# Designing an antibody against a bacterial DUF3224 domain-containing protein

Target (residues unprefixed): MNAKGTFTIEFRPEPPLDQADGITLARMSGDKRFSGPLEAESAVHMLSARASEHDSAAYVAIERVVGTLGGKRGSFVLVHRGVSDRGQLALTVAVVPDSGTGALRGLSGEMAIAIEDGAHHYDFEYSLPS

Starting antibody Fv (heavy chain H: and light chain L:, each numbered sequentially): VH: EVQLVESGGGLVQPGGSLRLSCAASGFTVSSFIMHWVRQAPGKGLEWVGWIYLKRGETDYADSVKGRFTISADTSKNTAYLQMNSLRAEDTAVYYCARLDPTGGYWGQGTLVTVSS VL: DIQMTQSPSSLSASVGDRVTITCRASQDVMDLLAWYQQKPGKAPKLLIYSASYLQSGVPSRFSGSGSGTDFTLTISSLQPEDFATYYCQQALYLNRTFGQGTKVEIK

Here is the predicted structure of the unmutated complex.
């Protein structure tokens, strides 16, 4: 099953947890709003590392998404893992196993994220138990 | 369509007060961070402050902190800038704006002149 | 607050010239940097968001690049209507800060 739409995000950076030798470790949160077949809101919590000399970075994030997916109400958790090797990004965003609640119990899937025409676009490939 | 319309500008004496309004349409002010930005004659853009109703938060530039207050009325879909203890250096065109990470929407501005 | 420093503060160029404006942030802002164009008596107009993405309706002669702390706006072939002041603005921190502006004048 597939859901494609957009989201907005407002970041809330925190003071660096550690900053030395051109390396920054930081915590950041954000407020997200999803539109389309996924109509939901989330608070995302991120932990990041940035090596500023060559523009390399990594982040992990957890977000609880609450709302409707294809008309089914519930919640689920997404886990992000991103690594940028001198600007080349490898990103995975996946549903945490057994995190689905309500009508989304048993949800599994992966989400791709892209910026197009002034918006963040999601492409969510997912499965629900029959 | 996102639209922002400022009003309430005018001439005021130093030490006076003025309240600006920002009527929004095409979105709900409670769902987005609303910014005020000003521009003194012949000068650059200066961020003034923001309100985030969803979290009940505000913040202000040091130059106006303690004198200016941002509020909003969700029933009117309108943000406000209350300016107190006005000084000559507060003379500017005042814009309300949505300065989203991937978007920027501005009103046409309203002129505030602080002069004796 | 994050300090944004633009260079140059002004420039003069002829129609058809390539124009480059730079912006430096005092801290890492990721790619969350916007470029605005402002003409006299008008509100700022968004040209570029997220460092390199062209806003809908903006001519393709405008482009942006950079990440972290160093950013560039380029006009590949200056047109008479590009006579304006240009501002960078960081969008990572909620206290949105602007560069001082770059005035582009047609020779």
């Amino acid at each position: 099953m597939n859901a494609k739409g957009t989201f907005t995000i407002e970041f809330r950076p925190e003071p660096p947890l550690d900053q030395a030798d051109g390396i920054t470790l930081a915590r950041m949160s954000g407020d997200k709003r999803f539109s389309g077949p996924l109509e939901a809101e989330s608070a995302v919590h991120m932990l990041s590392a940035r090596a500023s000399e060559h523009d390399s970075a990594a982040y992990v994030a957890i977000e609880r998404v609450v709302g409707t997916l294809g008309g089914k109400r519930g919640s689920f958790v997404l886990v992000h893992r991103g690594v940028s090797d001198r600007g080349q990004l490898a990103l995975t965003v996946a549903v945490v196993p057994d995190s689905g609640t309500g009508a989304l119990r048993g949800l599994s899937g992966e989400m791709a994220i892209a910026i197009e025409d002034g918006a963040h676009h999601y492409d969510f490939e997912y499965s629900l138990p029959s | 369509e996102v639209q922002l319309v400022e009003s309430g500008g005018g001439l005021v004496q130093p030490g006076g007060s003025l309240r600006l309004s920002c009527a929004a349409s095409g979105f709900t002010v409670s769902s987005f961070i609303m910014h005020w930005v000003r521009q003194a004659p012949g000068k650059g853009l200066e961020w003034v402050g923001w309100i985030y109703l969803k979290r009940g938060e505000t913040d202000y530039a040091d130059s106006v902190k303690g004198r200016f207050t941002i509020s909003a009325d969700t029933s009117k879909n309108t943000a406000y800038l209350q300016m107190n203890s006005l000084r000559a250096e507060d003379t500017a065109v005042y814009y309300c704006a949505r300065l989203d990470p991937t978007g920027g929407y501005w009103g046409q501005g309203t002129l505030v002149t602080v002069s004796s | 607050d994050i300090q944004m420093t633009q260079s140059p503060s002004s420039l003069s160029a002829s129609v058809g010239d390539r124009v480059t404006i730079t912006c430096r942030a005092s801290q890492d802002v990721m790619d969350l940097l916007a470029w605005y164009q402002q003409k006299p008596g008008k509100a700022p107009k968004l040209l570029i968001y997220s460092a390199s993405y062209l806003q809908s309706g903006v001519p393709s002669r405008f482009s942006g690049s950079g990440s972290g702390t160093d950013f560039t706006l380029t006009i590949s072939s200056l047109q008479p209507e590009d006579f304006a002041t240009y501002y960078c603005q960081q969008a990572l921190y909620l206290n949105r800060t602007f560069g001082q502006g770059t005035k582009v004048e047609i020779k």

All structures and binding changes are computed, not measured, and reflect how a model rates each variant's interface.

## H:P101R

Problem: H:P101 in CDR-H3 rests against E10. How does arginine compare?

Solution: Predicted binding is much weaker, and the model cannot place the antibody reliably. Despite the nearby acid, a long, positive side chain may not suit this spot.

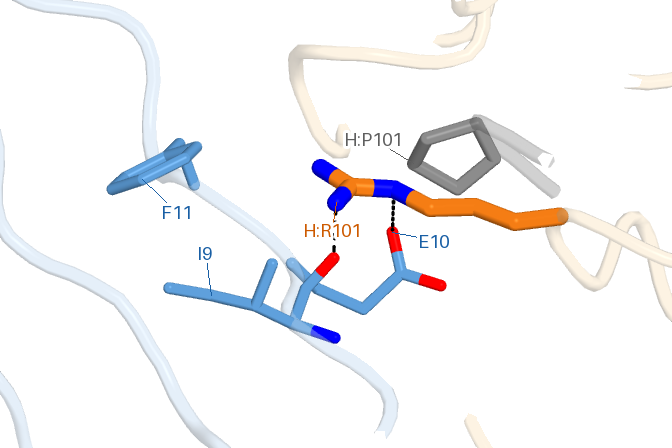
H:P101R near I9, E10 and F11, with the old side chain gray, the new one orange and target residues blue. In every panel, a dashed line is a polar contact in that particular model; the text goes by what most predictions agree on, which may be fewer bonds.

## H:I33L + L:Y53F

Problem: H:I33 in CDR-H1 touches E10, while L:Y53 in CDR-L2 has no consistent contact. Do conservative substitutions matter here?

Solution: The variant scores level with the start and is set aside. Leucine still meets E10, and phenylalanine forms no lasting contact.

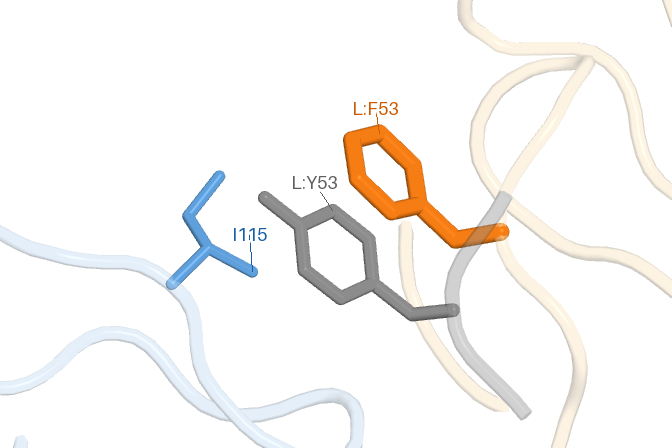
L:Y53F near I115.

## H:S31F + H:I33V

Problem: In CDR-H1, the backbone of H:S31 hydrogen-bonds to R33, and H:I33 touches E10. What if the first residue grows and the second shrinks?

Solution: Predicted binding is stronger, making this the working design. Phenylalanine lies against R33 and valine retains E10, while H:P101 gains F11 and L:M30 gains M28. The fit may be closer overall, but neither substitution can be credited alone.

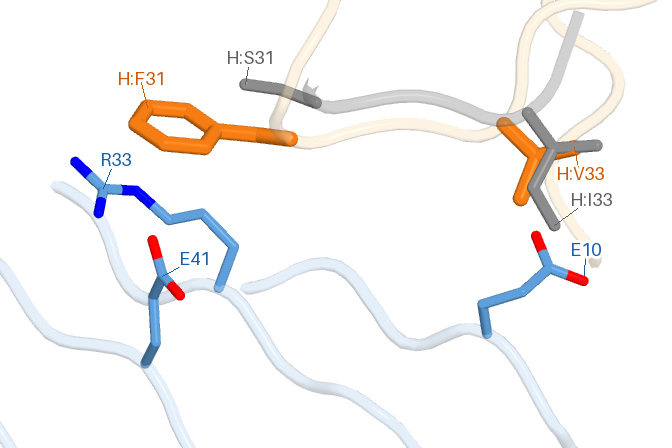
H:S31F + H:I33V with E10, R33 and E41.

## H:Y52S + H:E57D + H:T102K

Problem: In CDR-H2, H:Y52 touches and hydrogen-bonds to D31, and H:E57 forms a salt bridge with R12. H:T102 in CDR-H3 hydrogen-bonds to the G118 backbone. What follows from changing all three?

Solution: The variant scores far below the working design, with no dependable binding arrangement. Shortened side chains may miss their partners, or lysine may crowd the G118 loop.

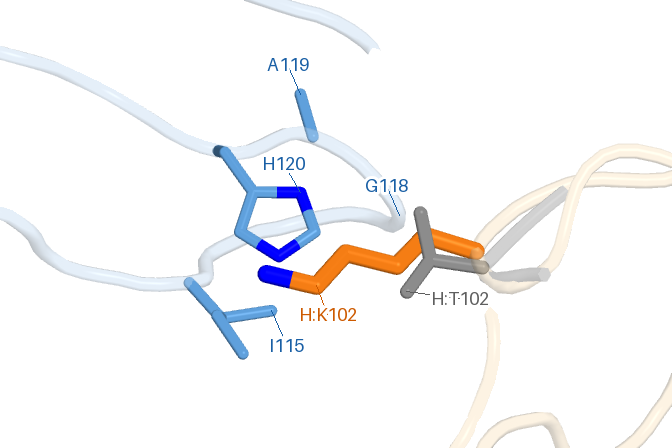
H:T102K, overlaid on the earlier design's pose, with I115, G118, A119 and H120.

## H:K54R

Problem: H:K54 in CDR-H2 forms a salt bridge with E41. Does a different positive residue change anything?

Solution: Predicted binding is stronger, and the substitution is kept. Arginine lies against D31 and E41 and hydrogen-bonds to the K32 and S42 backbones. Its broad, donor-rich tip probably outweighs losing both the salt bridge and H:R55's packing against R12.

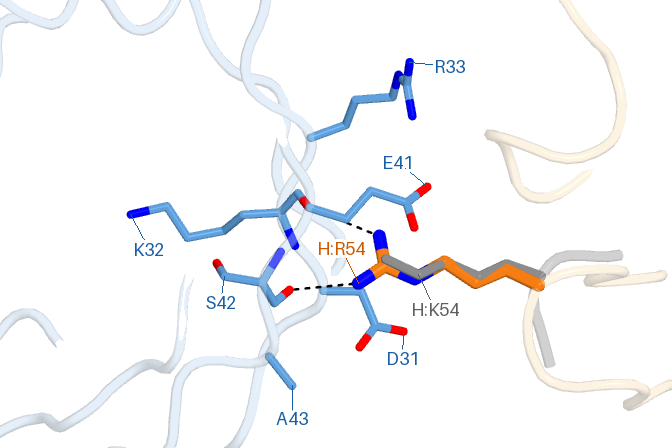
H:K54R among D31, K32, R33, E41, S42 and A43.

## H:V33I + L:Y93P

Problem: H:V33 touches E10, and L:Y93 in CDR-L3 rests against P13. What do isoleucine and proline do here?

Solution: Predicted binding is far weaker, and placement becomes uncertain. The starting design accommodated isoleucine, so proline is the likelier cause: it removes the aromatic ring and constrains the loop.

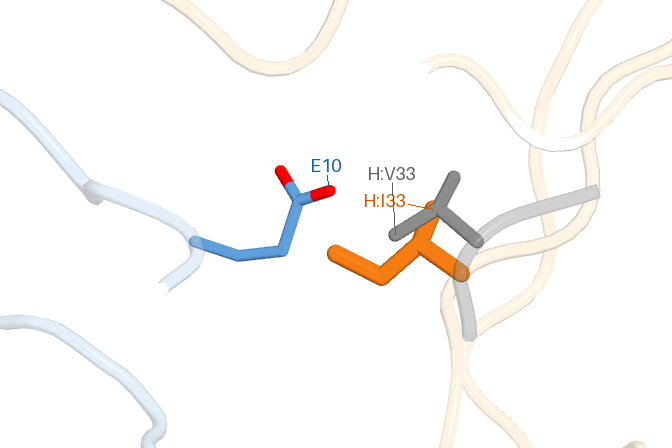
H:V33I beside E10.

## H:D100E

Problem: H:D100 in CDR-H3 sits near the similarly negative E10. Does a longer acid make a difference?

Solution: Predicted binding is essentially unchanged, so aspartate stays. Glutamate reaches T8 and H:T102 gains target H120, but the two negative charges remain close.

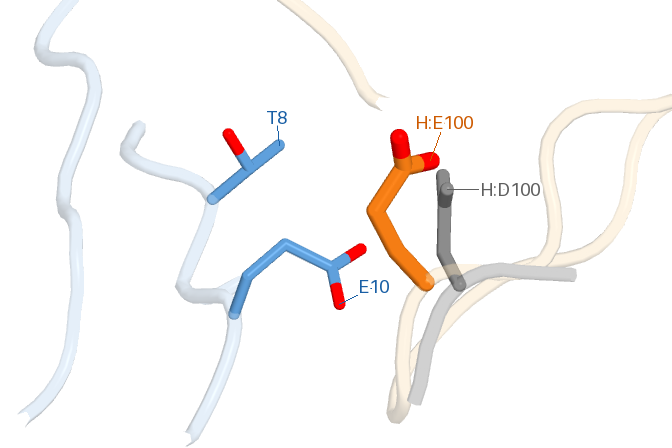
H:D100E with T8 and E10.

## H:R54T

Problem: H:R54 contacts D31, E41 and the K32 and S42 backbones. How does a small polar residue fare?

Solution: It scores far below the working design. Threonine only grazes R33 and E41, apparently lacking the reach and charge this acidic site favors.

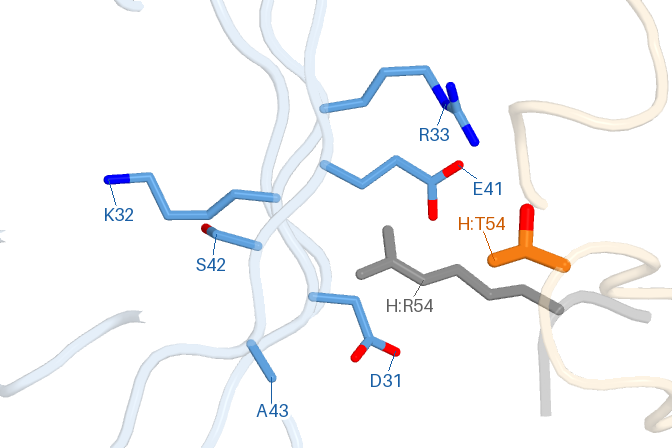
H:R54T among D31, K32, R33, E41, S42 and A43.

## H:F31Q

Problem: H:F31 lies against R33. What happens with glutamine?

Solution: The two score about equally, and phenylalanine is retained. Glutamine also meets R33, suggesting that a ring is optional. Elsewhere, H:F32 loses T8 and L:M30 loses M28, while H:D100 is no longer close to E10.

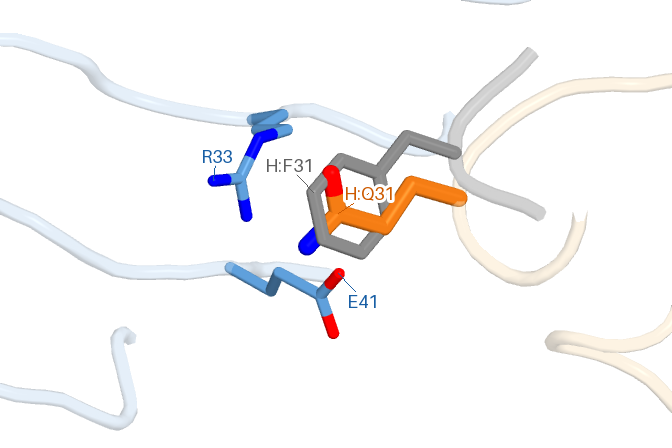
H:F31Q with R33 and E41.

## L:R96K

Problem: L:R96 in CDR-L3 forms a salt bridge with E10. Is lysine equivalent?

Solution: Predicted binding is weaker, so arginine stays. The salt bridge survives, but lysine's single amino group may engage the carboxylate less well than arginine's forked tip.

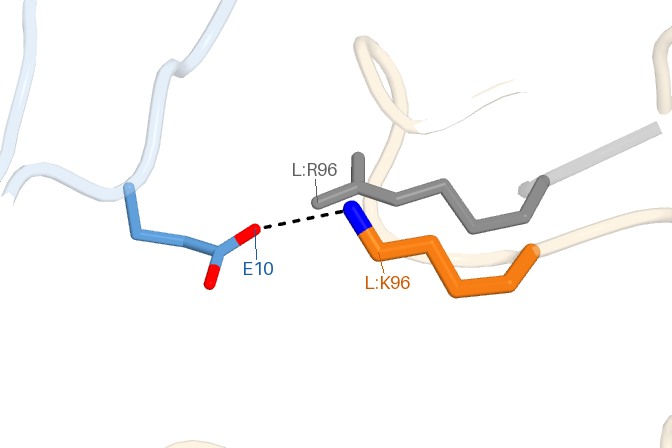
L:R96K beside E10.

## L:Y93R

Problem: L:Y93 rests against P13. What does arginine do in its place?

Solution: The variant falls far below the working design. Arginine touches P13 and hydrogen-bonds to its backbone, but the antibody sits differently and L:L92 loses F11. A flat ring against proline probably helps seat this loop.

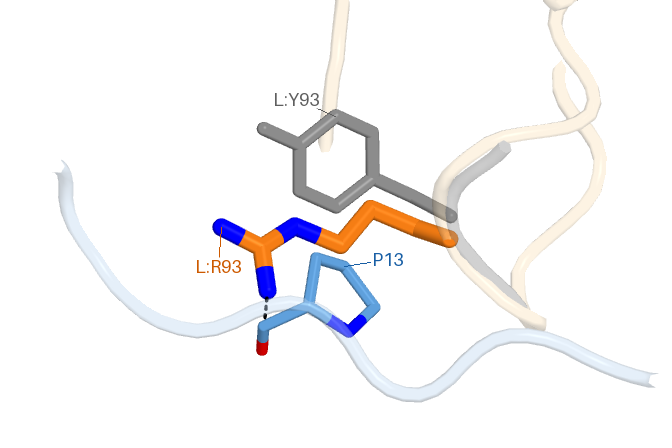
L:Y93R beside P13.

## H:P101D

Problem: H:P101 now touches F11. How does aspartate compare?

Solution: This variant scores above the working design and replaces it. Aspartate keeps F11 and hydrogen-bonds to target H120, while H:T102 gains I115 and H120. A short hydrogen-bond acceptor seems to suit the histidine, which may also explain arginine's poor showing here.

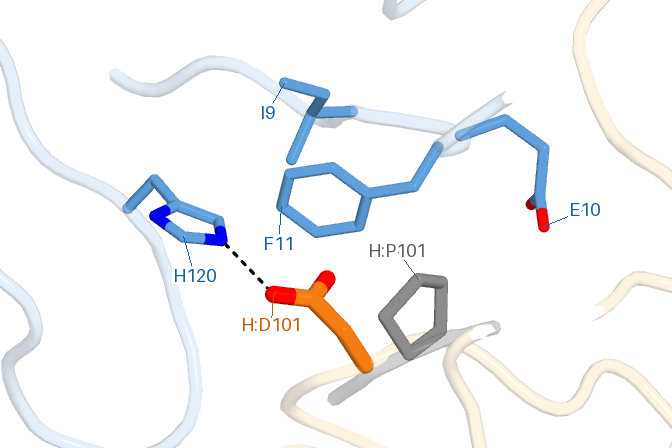
H:P101D with I9, E10, F11 and H120.

## L:M30I + L:L32T + L:L94D

Problem: In CDR-L1, L:M30 touches M28 and L:L32 touches F11. L:L94 in CDR-L3 meets E10. What is the effect of replacing all three?

Solution: Predicted binding is weaker, and none is kept. Isoleucine contacts R50 instead of M28, threonine still meets F11, and aspartate puts negative charge near E10. Repulsion is a plausible cause, though so is poorer nonpolar packing.

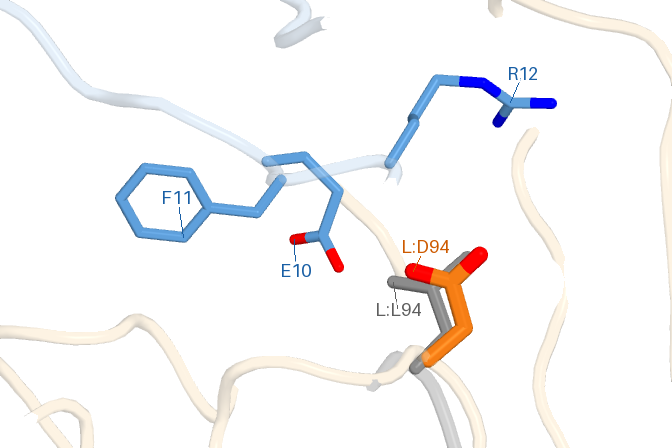
L:L94D with E10, F11 and R12.

## H:Y52F

Problem: H:Y52 touches and hydrogen-bonds to D31. Does its hydroxyl matter?

Solution: Predicted binding holds steady, so the working design stands. The ring still meets D31, H:R54 gains salt bridges with D31 and E41, and H:D101 loses F11. These changes may offset one another and the missing hydrogen bond.

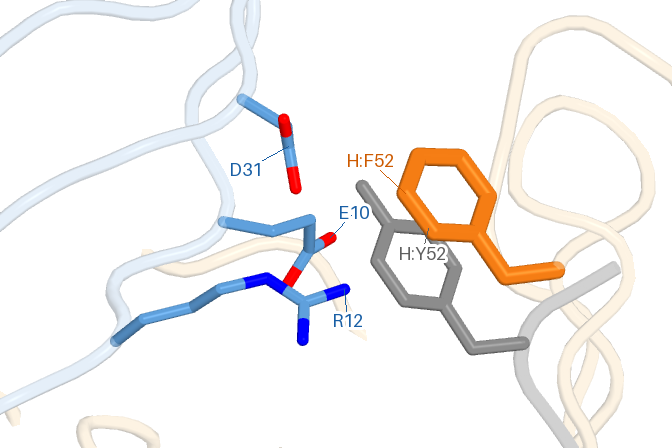
H:Y52F with E10, R12 and D31.

## L:Y49K + L:R96L

Problem: Framework residue L:Y49 touches I115 and G118 and hydrogen-bonds to the G118 backbone. L:R96 pairs with E10. What do lysine and leucine bring?

Solution: Predicted binding is much weaker, and the model settles on no reliable complex. Either the lost ring or the lost salt bridge could be responsible.

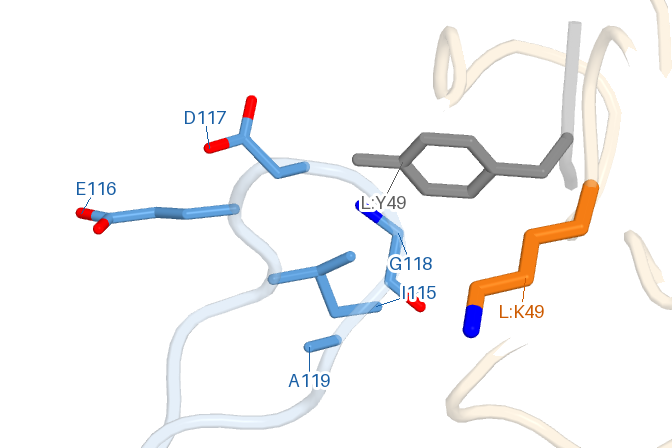
L:Y49K near I115, E116, D117, G118 and A119.

## L:R96L

Problem: What if only L:R96, the salt-bridge partner of E10, becomes leucine?

Solution: This also scores far below the working design, with placement again uncertain. Leaving E10 without its positive partner appears sufficient to explain the previous result, so the effect of L:Y49K remains unknown.

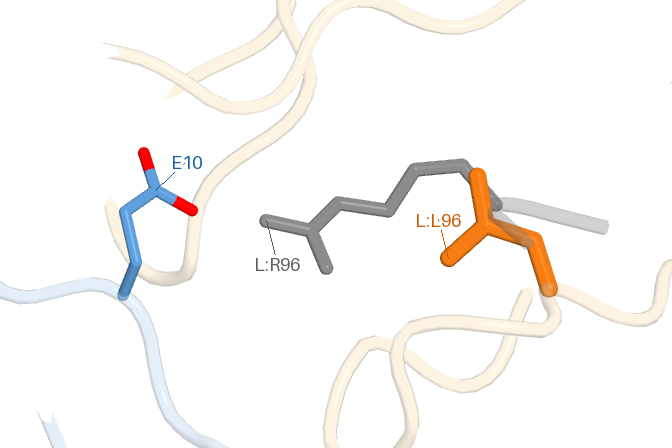
L:R96L beside E10.

## H:Y52F + H:G103D + L:L32I

Problem: H:Y52 hydrogen-bonds to D31, H:G103 in CDR-H3 has no consistent contact, and L:L32 touches F11. How do these substitutions fare together?

Solution: Predicted binding is stronger, and all three are kept. Phenylalanine meets D31, aspartate brushes G118, and isoleucine retains F11. H:F32 gains R33, and H:R54 again forms salt bridges with D31 and E41. Those bridges also appeared with H:Y52F alone, which made little difference, so the gain probably involves one or both of the other substitutions. The contacts do not settle which.

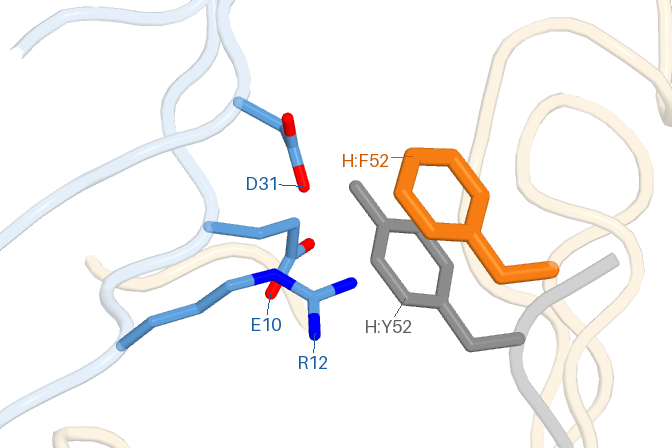
H:Y52F with E10, R12 and D31.

## The final design

The best design carries H:S31F + H:I33V + H:Y52F + H:K54R + H:P101D + H:G103D + L:L32I. It scores far above the start, with a confidently predicted interface.

Final sequence: VH: EVQLVESGGGLVQPGGSLRLSCAASGFTVSFFVMHWVRQAPGKGLEWVGWIFLRRGETDYADSVKGRFTISADTSKNTAYLQMNSLRAEDTAVYYCARLDDTDGYWGQGTLVTVSS VL: DIQMTQSPSSLSASVGDRVTITCRASQDVMDILAWYQQKPGKAPKLLIYSASYLQSGVPSRFSGSGSGTDFTLTISSLQPEDFATYYCQQALYLNRTFGQGTKVEIK

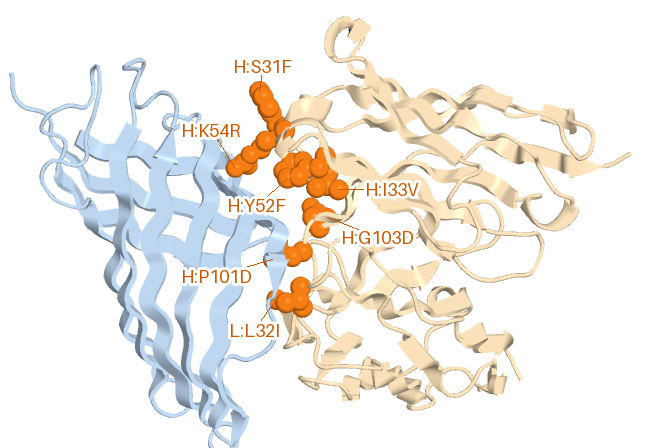
The final complex, with the target pale blue, the antibody pale orange and side chains that differ from the start as orange spheres.

## What this target wants

The predictions favor arginine at two acidic sites: L:96 facing E10, and H:54 facing D31, E41 and the neighboring backbone. Lysine scores lower at both, and the uncharged replacements tried score far lower.

They also favor a short acceptor at H:101 for target H120 and tyrosine at L:93 against P13. The final model has nonpolar L:I32 and L:L92 covering F11, L:Y49 and H:T102 holding the G118 loop, and salt bridges from H:R55 to D31, H:E57 to R12 and L:D28 to R50, though none of these was tested alone. There is some latitude at H:31 (phenylalanine or glutamine), H:33 (aliphatic), H:52 (tyrosine or phenylalanine) and H:100 (either acid).

The predictions argue against arginine at H:101 or L:93. Less certainly, since they were tried only in combinations, they disfavor proline at L:93 and an acid at L:94 beside E10.